# Side-chain changes in a nanobody against a Xylophilus DUF7668 protein

The target was a DUF7668 domain-containing protein from Xylophilus.

Target sequence: MPTPEDGVSQPVPSAWRPILAAVVDRFAVGDFGLAQSVAGVAPIPANLADDIRAIVELTGERLAPLPPEAWERASAEWYSDRWIVLVDLWTTSGPSDLVMAGRMDETAAGLQFTVEIVHTP

Starting nanobody, numbered sequentially along the chain: QVQLQESGGGLVQAGGSLRLSCAASGTIYRIYSMGWYRQAPGKEREFVAAIFSPLLILYADSVKGRFTISRDNAKNTVYLQMNSLKPEDTAVYYCAVRPLDSSTRLYVDYWGQGTQVTVSS

Co-folded model of the target and the binder:
């Protein structure tokens, strides 16, 4: 776990990146509800999955796997008692206006990521 | 590159209300989050509230139910409505904005100069 510091944006730790990339890989094949589960990722509620599907469909394109440059802009931010992670999303045509935001926790079983929203900030 | 202008601070009696504003200007590419922090004399700066979207808003426990953060994306302005103010809320309040700097493509944290809030008993 990185050192928490209020008001400081940090790069996403490299240990967290495979989990985040795996979520986006599922989204890239249209699995917004994680019907195929992802290790280290909490289930996505059906209503959130429907919301994510809808906003991605508005782009008119499919999401793509994260390119390496995604990590230059991704952030980890500490808010009192939790880490919020922000990851820009790409479509098959290149970068999009969409951002995935979620919470990263350390549990007894290891890291766990919870998707909170996908939105245009 | 980004300039922040806070306003709305002042002196108020306990139980009263204040509304803080912070307008961001300058070369702004994208804003991931906007928020408020505060620092009382002799204490460390602490998180108060942050807004990523209408669906992802965070508050420190000490202000939940009394403070409301909101954001006007068209104006790049964040607001903090502070109700039921207590002497313990006395502090300098700082606006924070986390934009992506288009020229460097690096995270930068921008902070306002601060606005004094004084709550008398």
């Amino acid at each position: 776990m990185p050192t928490p510091e209020d008001g400081v944006s940090q790069p996403v730790p490299s240990a967290w990146r495979p989990i985040l990339a795996a979520v986006v890989d599922r989204f890239a094949v249209g699995d917004f509800g994680l019907a195929q589960s992802v290790a280290g990722v909490a289930p996505i509620p059906a209503n959130l999955a429907d919301d994510i599907r809808a906003i991605v469909e508005l782009t008119g394109e499919r999401l793509a796997p994260l390119p390496p440059e995604a990590w230059e802009r991704a952030s980890a931010e500490w808010y009192s008692d939790r880490w919020i992670v922000l990851v820009d999303l790409w479509t098959t045509s290149g970068p999009s206006d969409l951002v995935m935001a979620g919470r990263m926790d350390e549990t007894a079983a290891g890291l766990q990521f919870t998707v909170e929203i996908v939105h245009t900030p | 590159q980004v300039q922040l202008q806070e306003s709305g601070g002042g002196l108020v009696q306990a139980g009263g209300s204040l509304r803080l504003s912070c307008a961001a200007s300058g070369t702004i590419y994208r804003i991931y989050s906007m928020g408020w922090y505060r620092q009382a004399p002799g204490k460390e700066r602490e998180f108060v509230a942050a807004i990523f979207s209408p669906l992802l808003i965070l508050y420190a426990d000490s202000v939940k139910g009394r403070f409301t953060i909101s954001r006007d994306n068209a104006k790049n302005t964040v607001y903090l409505q502070m109700n039921s103010l207590k002497p313990e809320d006395t502090a300098v309040y700082y606006c924070a904005v986390r934009p992506l700097d288009s020229s460097t493509r690096l995270y930068v944290d921008y902070w306002g100069q601060g606005t004094q809030v004084t709550v008398s008993s």

All structures and effects on binding described here were computed, not measured.

## Variant 1

The starting nanobody received three changes: serine 33 to threonine in CDR1, phenylalanine 52 to tyrosine in CDR2 and arginine 98 to isoleucine in CDR3. Predicted affinity was much lower, and the starting design remained the parent sequence.

In the parent, Phe52 lay against the target's Tyr79, Ile84 and Leu86, Arg98 formed a salt bridge with target Glu77, and Ser33 only grazed the surface. The variant could not be placed reliably on the target. Losing the charge pair may have mattered, but the three effects could not be separated.

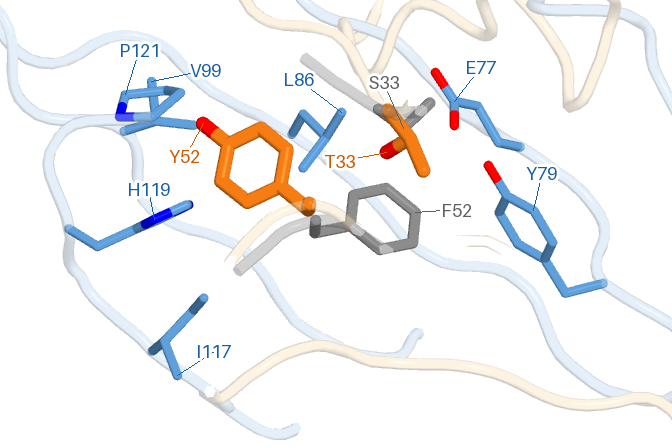
Phenylalanine 52 to tyrosine and serine 33 to threonine, overlaid on the parent's pose, with old side chains gray, new ones orange and target residues, including Glu77, Tyr79 and Leu86, blue. Only one of the repeated predictions is pictured each time, with dashes for its possible hydrogen bonds; the discussion ignores those that don't recur across predictions.

## Variant 2

Phenylalanine 52 to leucine and leucine 58 to phenylalanine in CDR2, with leucine 100 to tyrosine in CDR3, were together predicted to be neutral. The parent sequence was kept.

Leu52 still touched target Tyr79 but no longer reached Ile84 or Leu86, while Phe58 kept the leucine's partners. Tyr100 gained packing and a hydrogen bond with target Arg73, and the binder's Arg105 paired with target Glu72. These gains may have offset the lost hydrophobic contact.

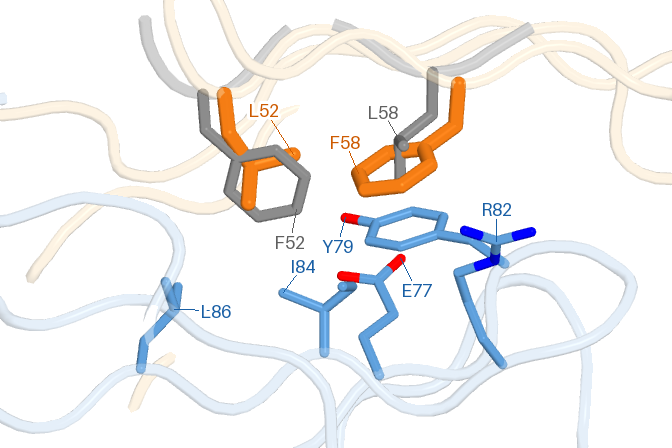
Phenylalanine 52 to leucine and leucine 58 to phenylalanine, beside target Tyr79, Arg82, Ile84 and Leu86.

## Variant 3

Phenylalanine 52 to arginine and leucine 55 to tyrosine in CDR2 were combined with arginine 98 to serine. Predicted binding was greatly reduced.

No dependable model of the complex emerged. The changes put a charge where Phe52 had met hydrophobic target strands, enlarged the side chain resting on target Ile117 and removed the salt bridge to Glu77. Any of these could have contributed.

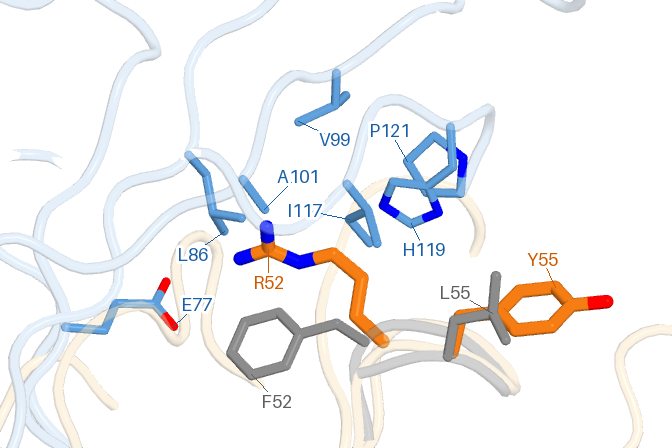
Phenylalanine 52 to arginine and leucine 55 to tyrosine, overlaid on the parent's pose near target Leu86, Ile117 and His119.

## Variant 4

Arginine 30 to proline and tyrosine 32 to glycine in CDR1, along with arginine 98 to proline, were predicted to destabilize the complex severely.

Arg30 had donated a hydrogen bond to the backbone of target Asp97. Tyr32 had covered the target's Leu86 and Val99 while hydrogen bonding to Asp88. The variant's binding position was uncertain, but it lacked these side chains and the arginine facing target Glu77. Two rigid prolines and a flexible glycine may also have distorted the loops.

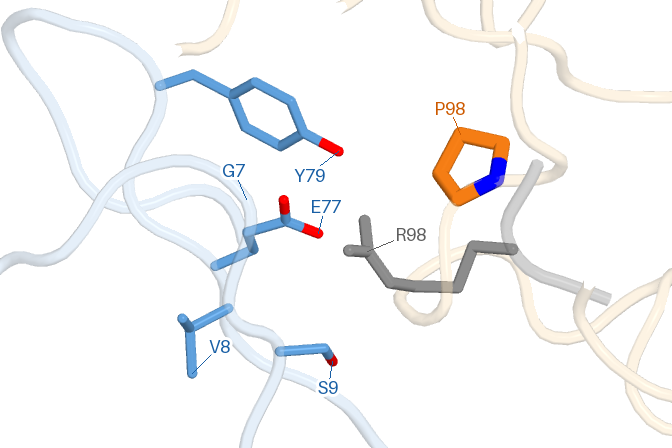
Arginine 98 to proline, with target Ser9, Glu77 and Tyr79.

## Variant 5

With the single change of arginine 98 to lysine in CDR3, predicted affinity was higher. This variant became the parent sequence.

Lys98 still lay against target Glu77, but exchanged the salt bridge for a hydrogen bond to Ser9 in the target's N-terminal loop. The binder's framework Arg45 also gained a hydrogen bond to that loop, at the backbone of Asp6. The shorter side chain may have let the loop settle more closely while keeping a positive charge near Glu77.

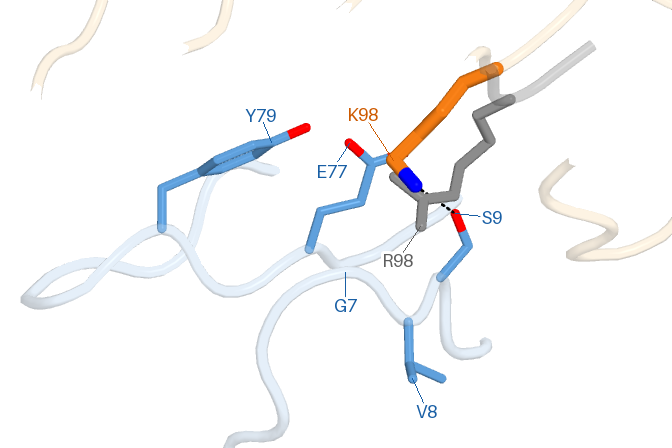
Arginine 98 to lysine, with target Gly7, Ser9 and Glu77.

## Variant 6

Changing leucine 58 to arginine in CDR2 gave what was expected to be a much weaker binder than the Lys98 parent.

Leu58 had nestled against the target's Tyr79, Arg82 and Ile84. The new contacts could not be assigned with confidence, but an arginine here would probably spoil the hydrophobic fit and bring a like charge close to Arg82.

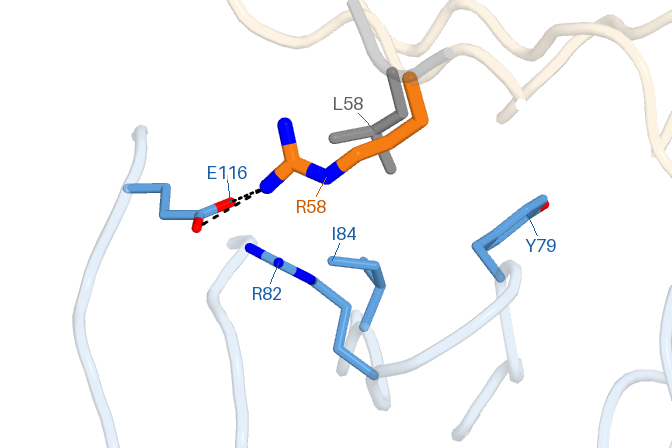
Leucine 58 to arginine, near target Tyr79, Arg82 and Ile84.

## Variant 7

Phenylalanine 52 to tryptophan in CDR2 was predicted to be deleterious.

The larger ring reached the same target residues, Tyr79, Ile84 and Leu86. Elsewhere, however, the binder's Arg45 and Phe47 both lost their hydrogen bonds to target Asp6. The added bulk may have shifted the nanobody, so that a locally acceptable change carried a cost in the framework.

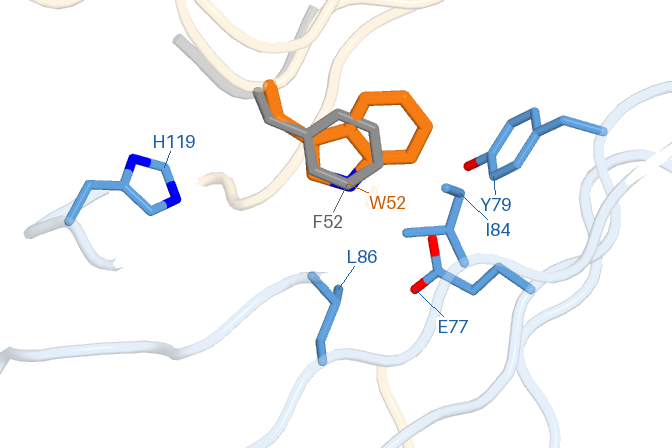
Phenylalanine 52 to tryptophan, against target Tyr79, Ile84 and Leu86.

## Variant 8

After the change of leucine 58 to valine, predicted binding was reduced.

Valine kept contact with target Tyr79 but fell short of Arg82 and Ile84. The framework hydrogen bonds to target Asp6 were again lost, although the binder's Leu106 picked up target Pro11. Since phenylalanine had preserved all of leucine's partners in variant 2, position 58 seemed to need reach as well as hydrophobicity.

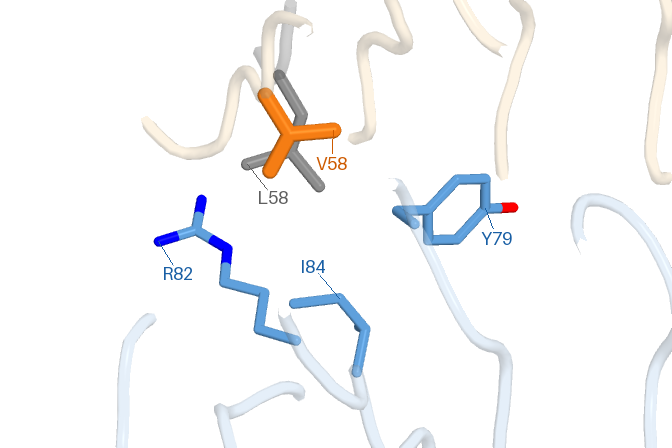
Leucine 58 to valine, facing target Tyr79, Arg82 and Ile84.

## Variant 9

Each CDR received one change: serine 33 to arginine, phenylalanine 52 to isoleucine and aspartate 109 to threonine. Predicted affinity was much higher, and all three joined Lys98 in the parent sequence.

Where serine had hardly reached the target, Arg33 formed a salt bridge with Glu77 and a hydrogen bond with Tyr79. The other changes gave up contacts: Ile52 touched only target Leu86, and Thr109 lost the aspartate's hydrogen bonds to target Ser9. The binder's Lys98 also ceased to rest on Glu77. A new charged partner for Glu77 was a plausible source of the gain, though this variant did not isolate it.

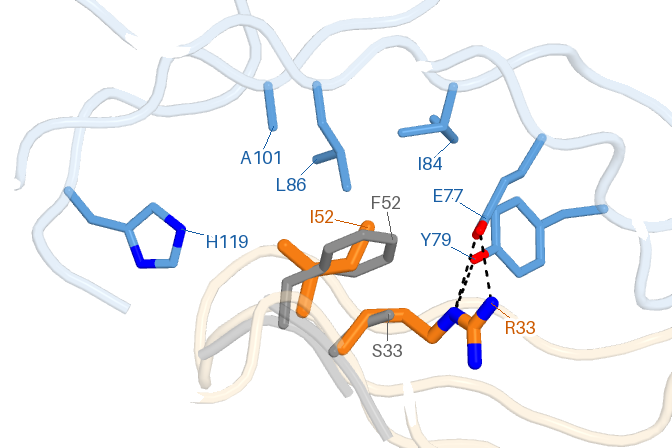
Phenylalanine 52 to isoleucine and serine 33 to arginine, with target Glu77, Tyr79 and Leu86.

## Variant 10

Arginine 33 to histidine in CDR1 was predicted to destabilize the complex strongly, so Arg33 stayed.

Histidine hydrogen bonded to target Tyr79 and lay against it but, being shorter and mostly uncharged, made no salt bridge with Glu77. The binder's Tyr32 and Lys98 also lost hydrogen bonds to target Asp88 and Ser9, respectively. A new hydrogen bond from framework Tyr37 to Glu77 did not compensate, which suggested that arginine's charge and length mattered here.

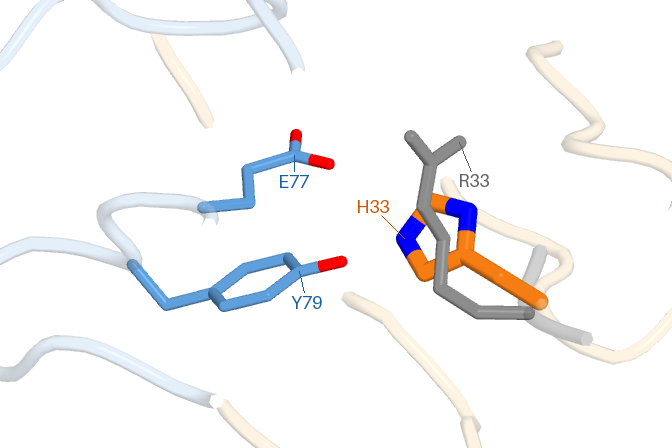
Arginine 33 to histidine, beside target Glu77 and Tyr79.

## Variant 11

Arginine 105 to glycine in CDR3 was predicted to be beneficial, and the change was carried into the parent sequence.

Arg105 had only brushed target Glu72, whereas the backbone of Gly105 hydrogen bonded to Arg73 in the same helix. The binder's Leu106 settled onto Glu72, and Arg30 and Tyr32 gained polar contacts with target Asp88, while Tyr107 let go of target Gln10, Pro11 and Trp71. Glycine's flexibility, or the removal of a positive charge near Arg73, may have allowed the loop to rearrange.

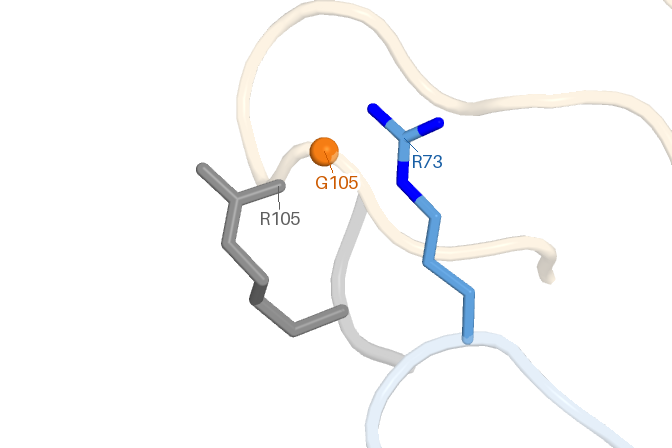
Arginine 105 to glycine near target Arg73, with the previous binder overlaid on the new pose.

## Variant 12

Tyrosine 32 to leucine, leucine 55 to isoleucine and lysine 98 to arginine left predicted binding essentially unchanged. None was carried forward.

Leu32 preserved the hydrophobic contact with target Leu86 and Val99 but, lacking a hydroxyl, lost the hydrogen bonds to Asp88. Ile55 still met target Ile117. Arg98 kept the bond to target Ser9 and added one to Ser75, plus a salt bridge with Glu77. Gains in CDR3 may have balanced losses in CDR1.

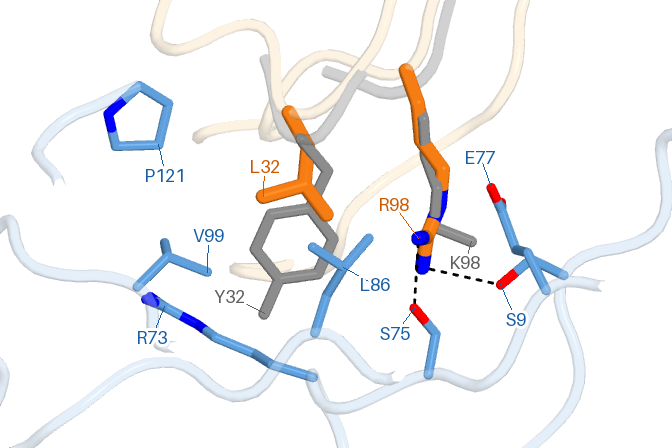
Tyrosine 32 to leucine and lysine 98 to arginine, with target Ser9, Ser75, Glu77, Leu86 and Val99.

## Variant 13

Tyrosine 32 to leucine and lysine 98 to arginine recurred, this time with leucine 58 to asparagine. The variant was expected to be a weaker binder than the parent.

Leu32 and Arg98 made the same contacts as in variant 12. The polar Asn58 touched target Tyr79 but lost Arg82 and Ile84, much as valine had, making it the likeliest cause. The binder's Arg30 also lost a salt bridge with target Asp97 and approached the like-charged Arg73.

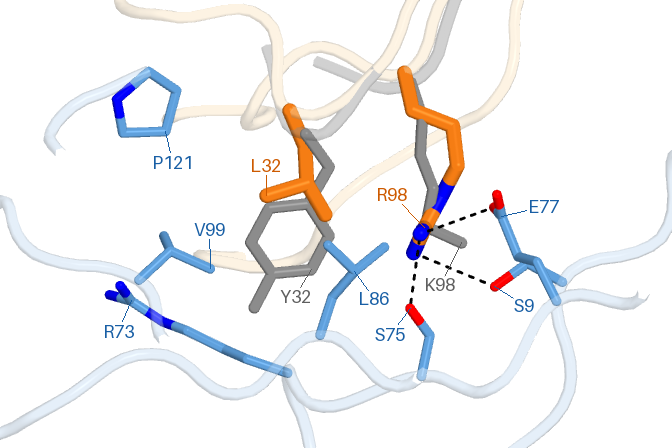
Tyrosine 32 to leucine and lysine 98 to arginine, among target Ser9, Arg73, Glu77 and Leu86.

## Variant 14

Leucine 55 to aspartate and leucine 58 to threonine in CDR2 accompanied tyrosine 107 to glycine in CDR3. Predicted affinity was far lower.

The modelled complex was too uncertain to reveal new contacts. A charge replaced the leucine beside target Ile117, position 58 was shortened again, and the ring that had lain against target Arg73 and Asp88 disappeared, along with its hydrogen bond to Asp88. Each was a plausible liability.

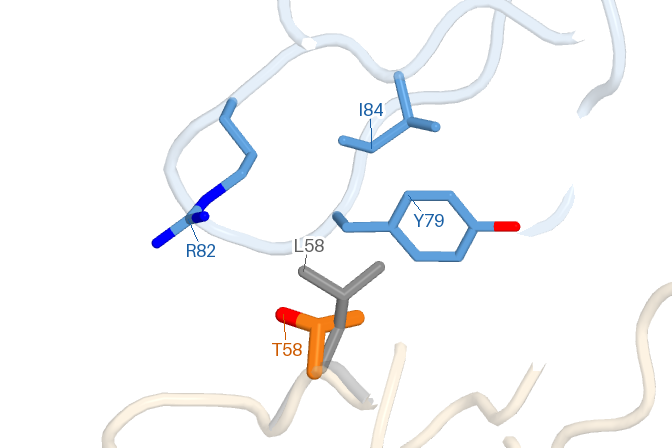
Leucine 58 to threonine, overlaid on the parent's pose beside target Tyr79, Arg82 and Ile84.

## Variant 15

On its own, serine 53 to asparagine in CDR2 was predicted to be deleterious.

Ser53 had rested against target His119. Asparagine kept that contact, added a hydrogen bond to it and reached Ile117, while the binder's Lys98 gained a bond to target Ser75. These added contacts did not explain the poorer outcome.

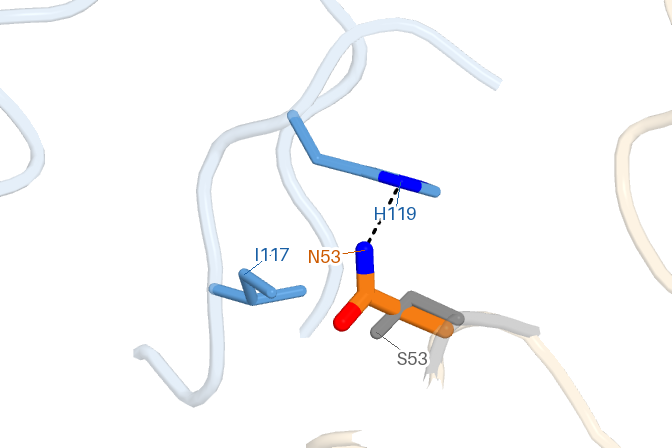
Serine 53 to asparagine, next to target Ile117 and His119.

## Variant 16

Changing leucine 56 to histidine in CDR2 sharply reduced predicted binding.

Leucine had leaned on target Glu116, whereas histidine hydrogen bonded to it and touched Ile117. The losses lay farther away: the binder's Tyr32 no longer packed against target Asp88 or bonded to its backbone, and Phe47 lost its packing with target Asp6. Accommodating the polar ring may have tilted the binder, although the local contacts alone did not account for so large a drop.

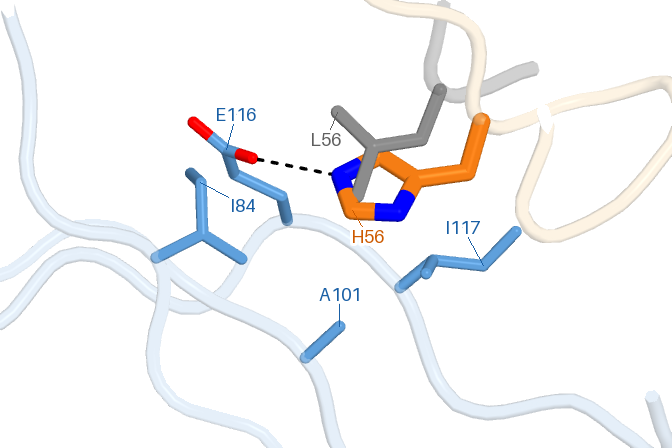
Leucine 56 to histidine, with target Ile84, Glu116 and Ile117.

## Variant 17

Isoleucine 52 to alanine in CDR2 was predicted to be strongly deleterious, and Ile52 was retained.

Ile52 had rested on target Leu86, and the alanine variant had no trustworthy binding position. Phenylalanine, leucine and isoleucine had all been accommodated here in some background, so a lone methyl group probably left too much of this hydrophobic patch uncovered.

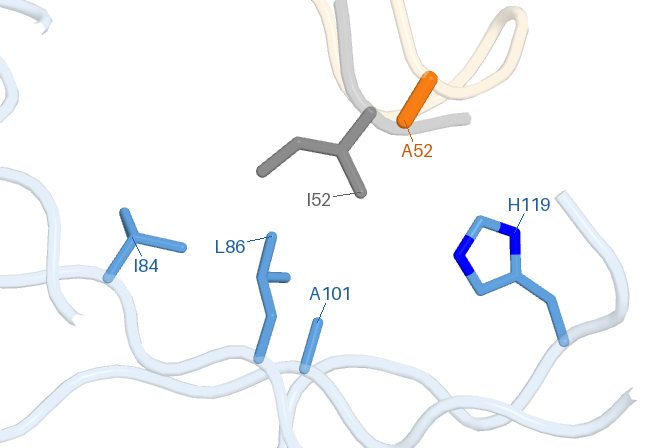
Isoleucine 52 to alanine, near target Ile84, Leu86 and Ala101.

## The resulting design and what the target favored

The best design was variant 11, whose predicted affinity was much higher than the starting nanobody's and whose interface was modelled with confidence. It carried serine 33 to arginine, phenylalanine 52 to isoleucine, arginine 98 to lysine, arginine 105 to glycine and aspartate 109 to threonine.

Final sequence: QVQLQESGGGLVQAGGSLRLSCAASGTIYRIYRMGWYRQAPGKEREFVAAIISPLLILYADSVKGRFTISRDNAKNTVYLQMNSLKPEDTAVYYCAVKPLDSSTGLYVTYWGQGTQVTVSS

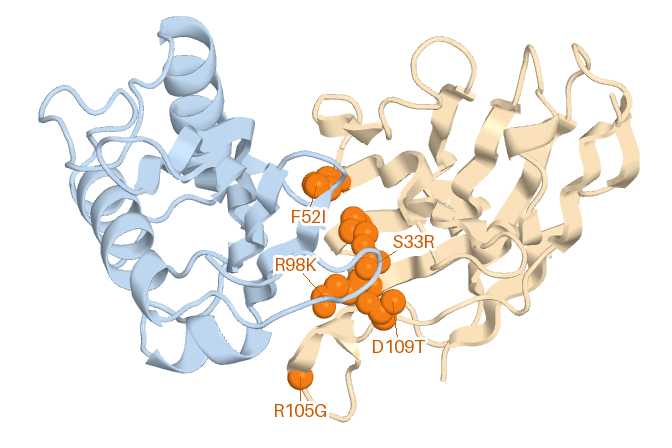
The whole final complex, with the target pale blue, the binder pale orange and side chains that differ from the start as orange spheres.

The predictions favored a hydrophobic CDR2 across the target's strands: Ile52 on Leu86, Leu55 on Ile117, Leu56 beside Glu116, and Leu58 spanning Tyr79, Arg82 and Ile84, with a small serine at position 53. Around this patch, they favored partners for the target's acidic residues, especially a long, positive side chain at binder position 33 for Glu77. The binder's Arg30, Tyr32 and Tyr107 all engaged target Asp88.

In CDR3, the predictions preferred glycine to arginine at 105, and lysine at 98 when that change was tested alone. Framework Tyr37, Phe47 and Trp111 completed the interface along the target's N-terminal loop.

The predictions argued against alanine or tryptophan at binder position 52, short or charged side chains at 58, histidine at 33 or 56, and asparagine at 53. Removing the positive charge at 98 also looked risky, though it was only tried alongside other changes.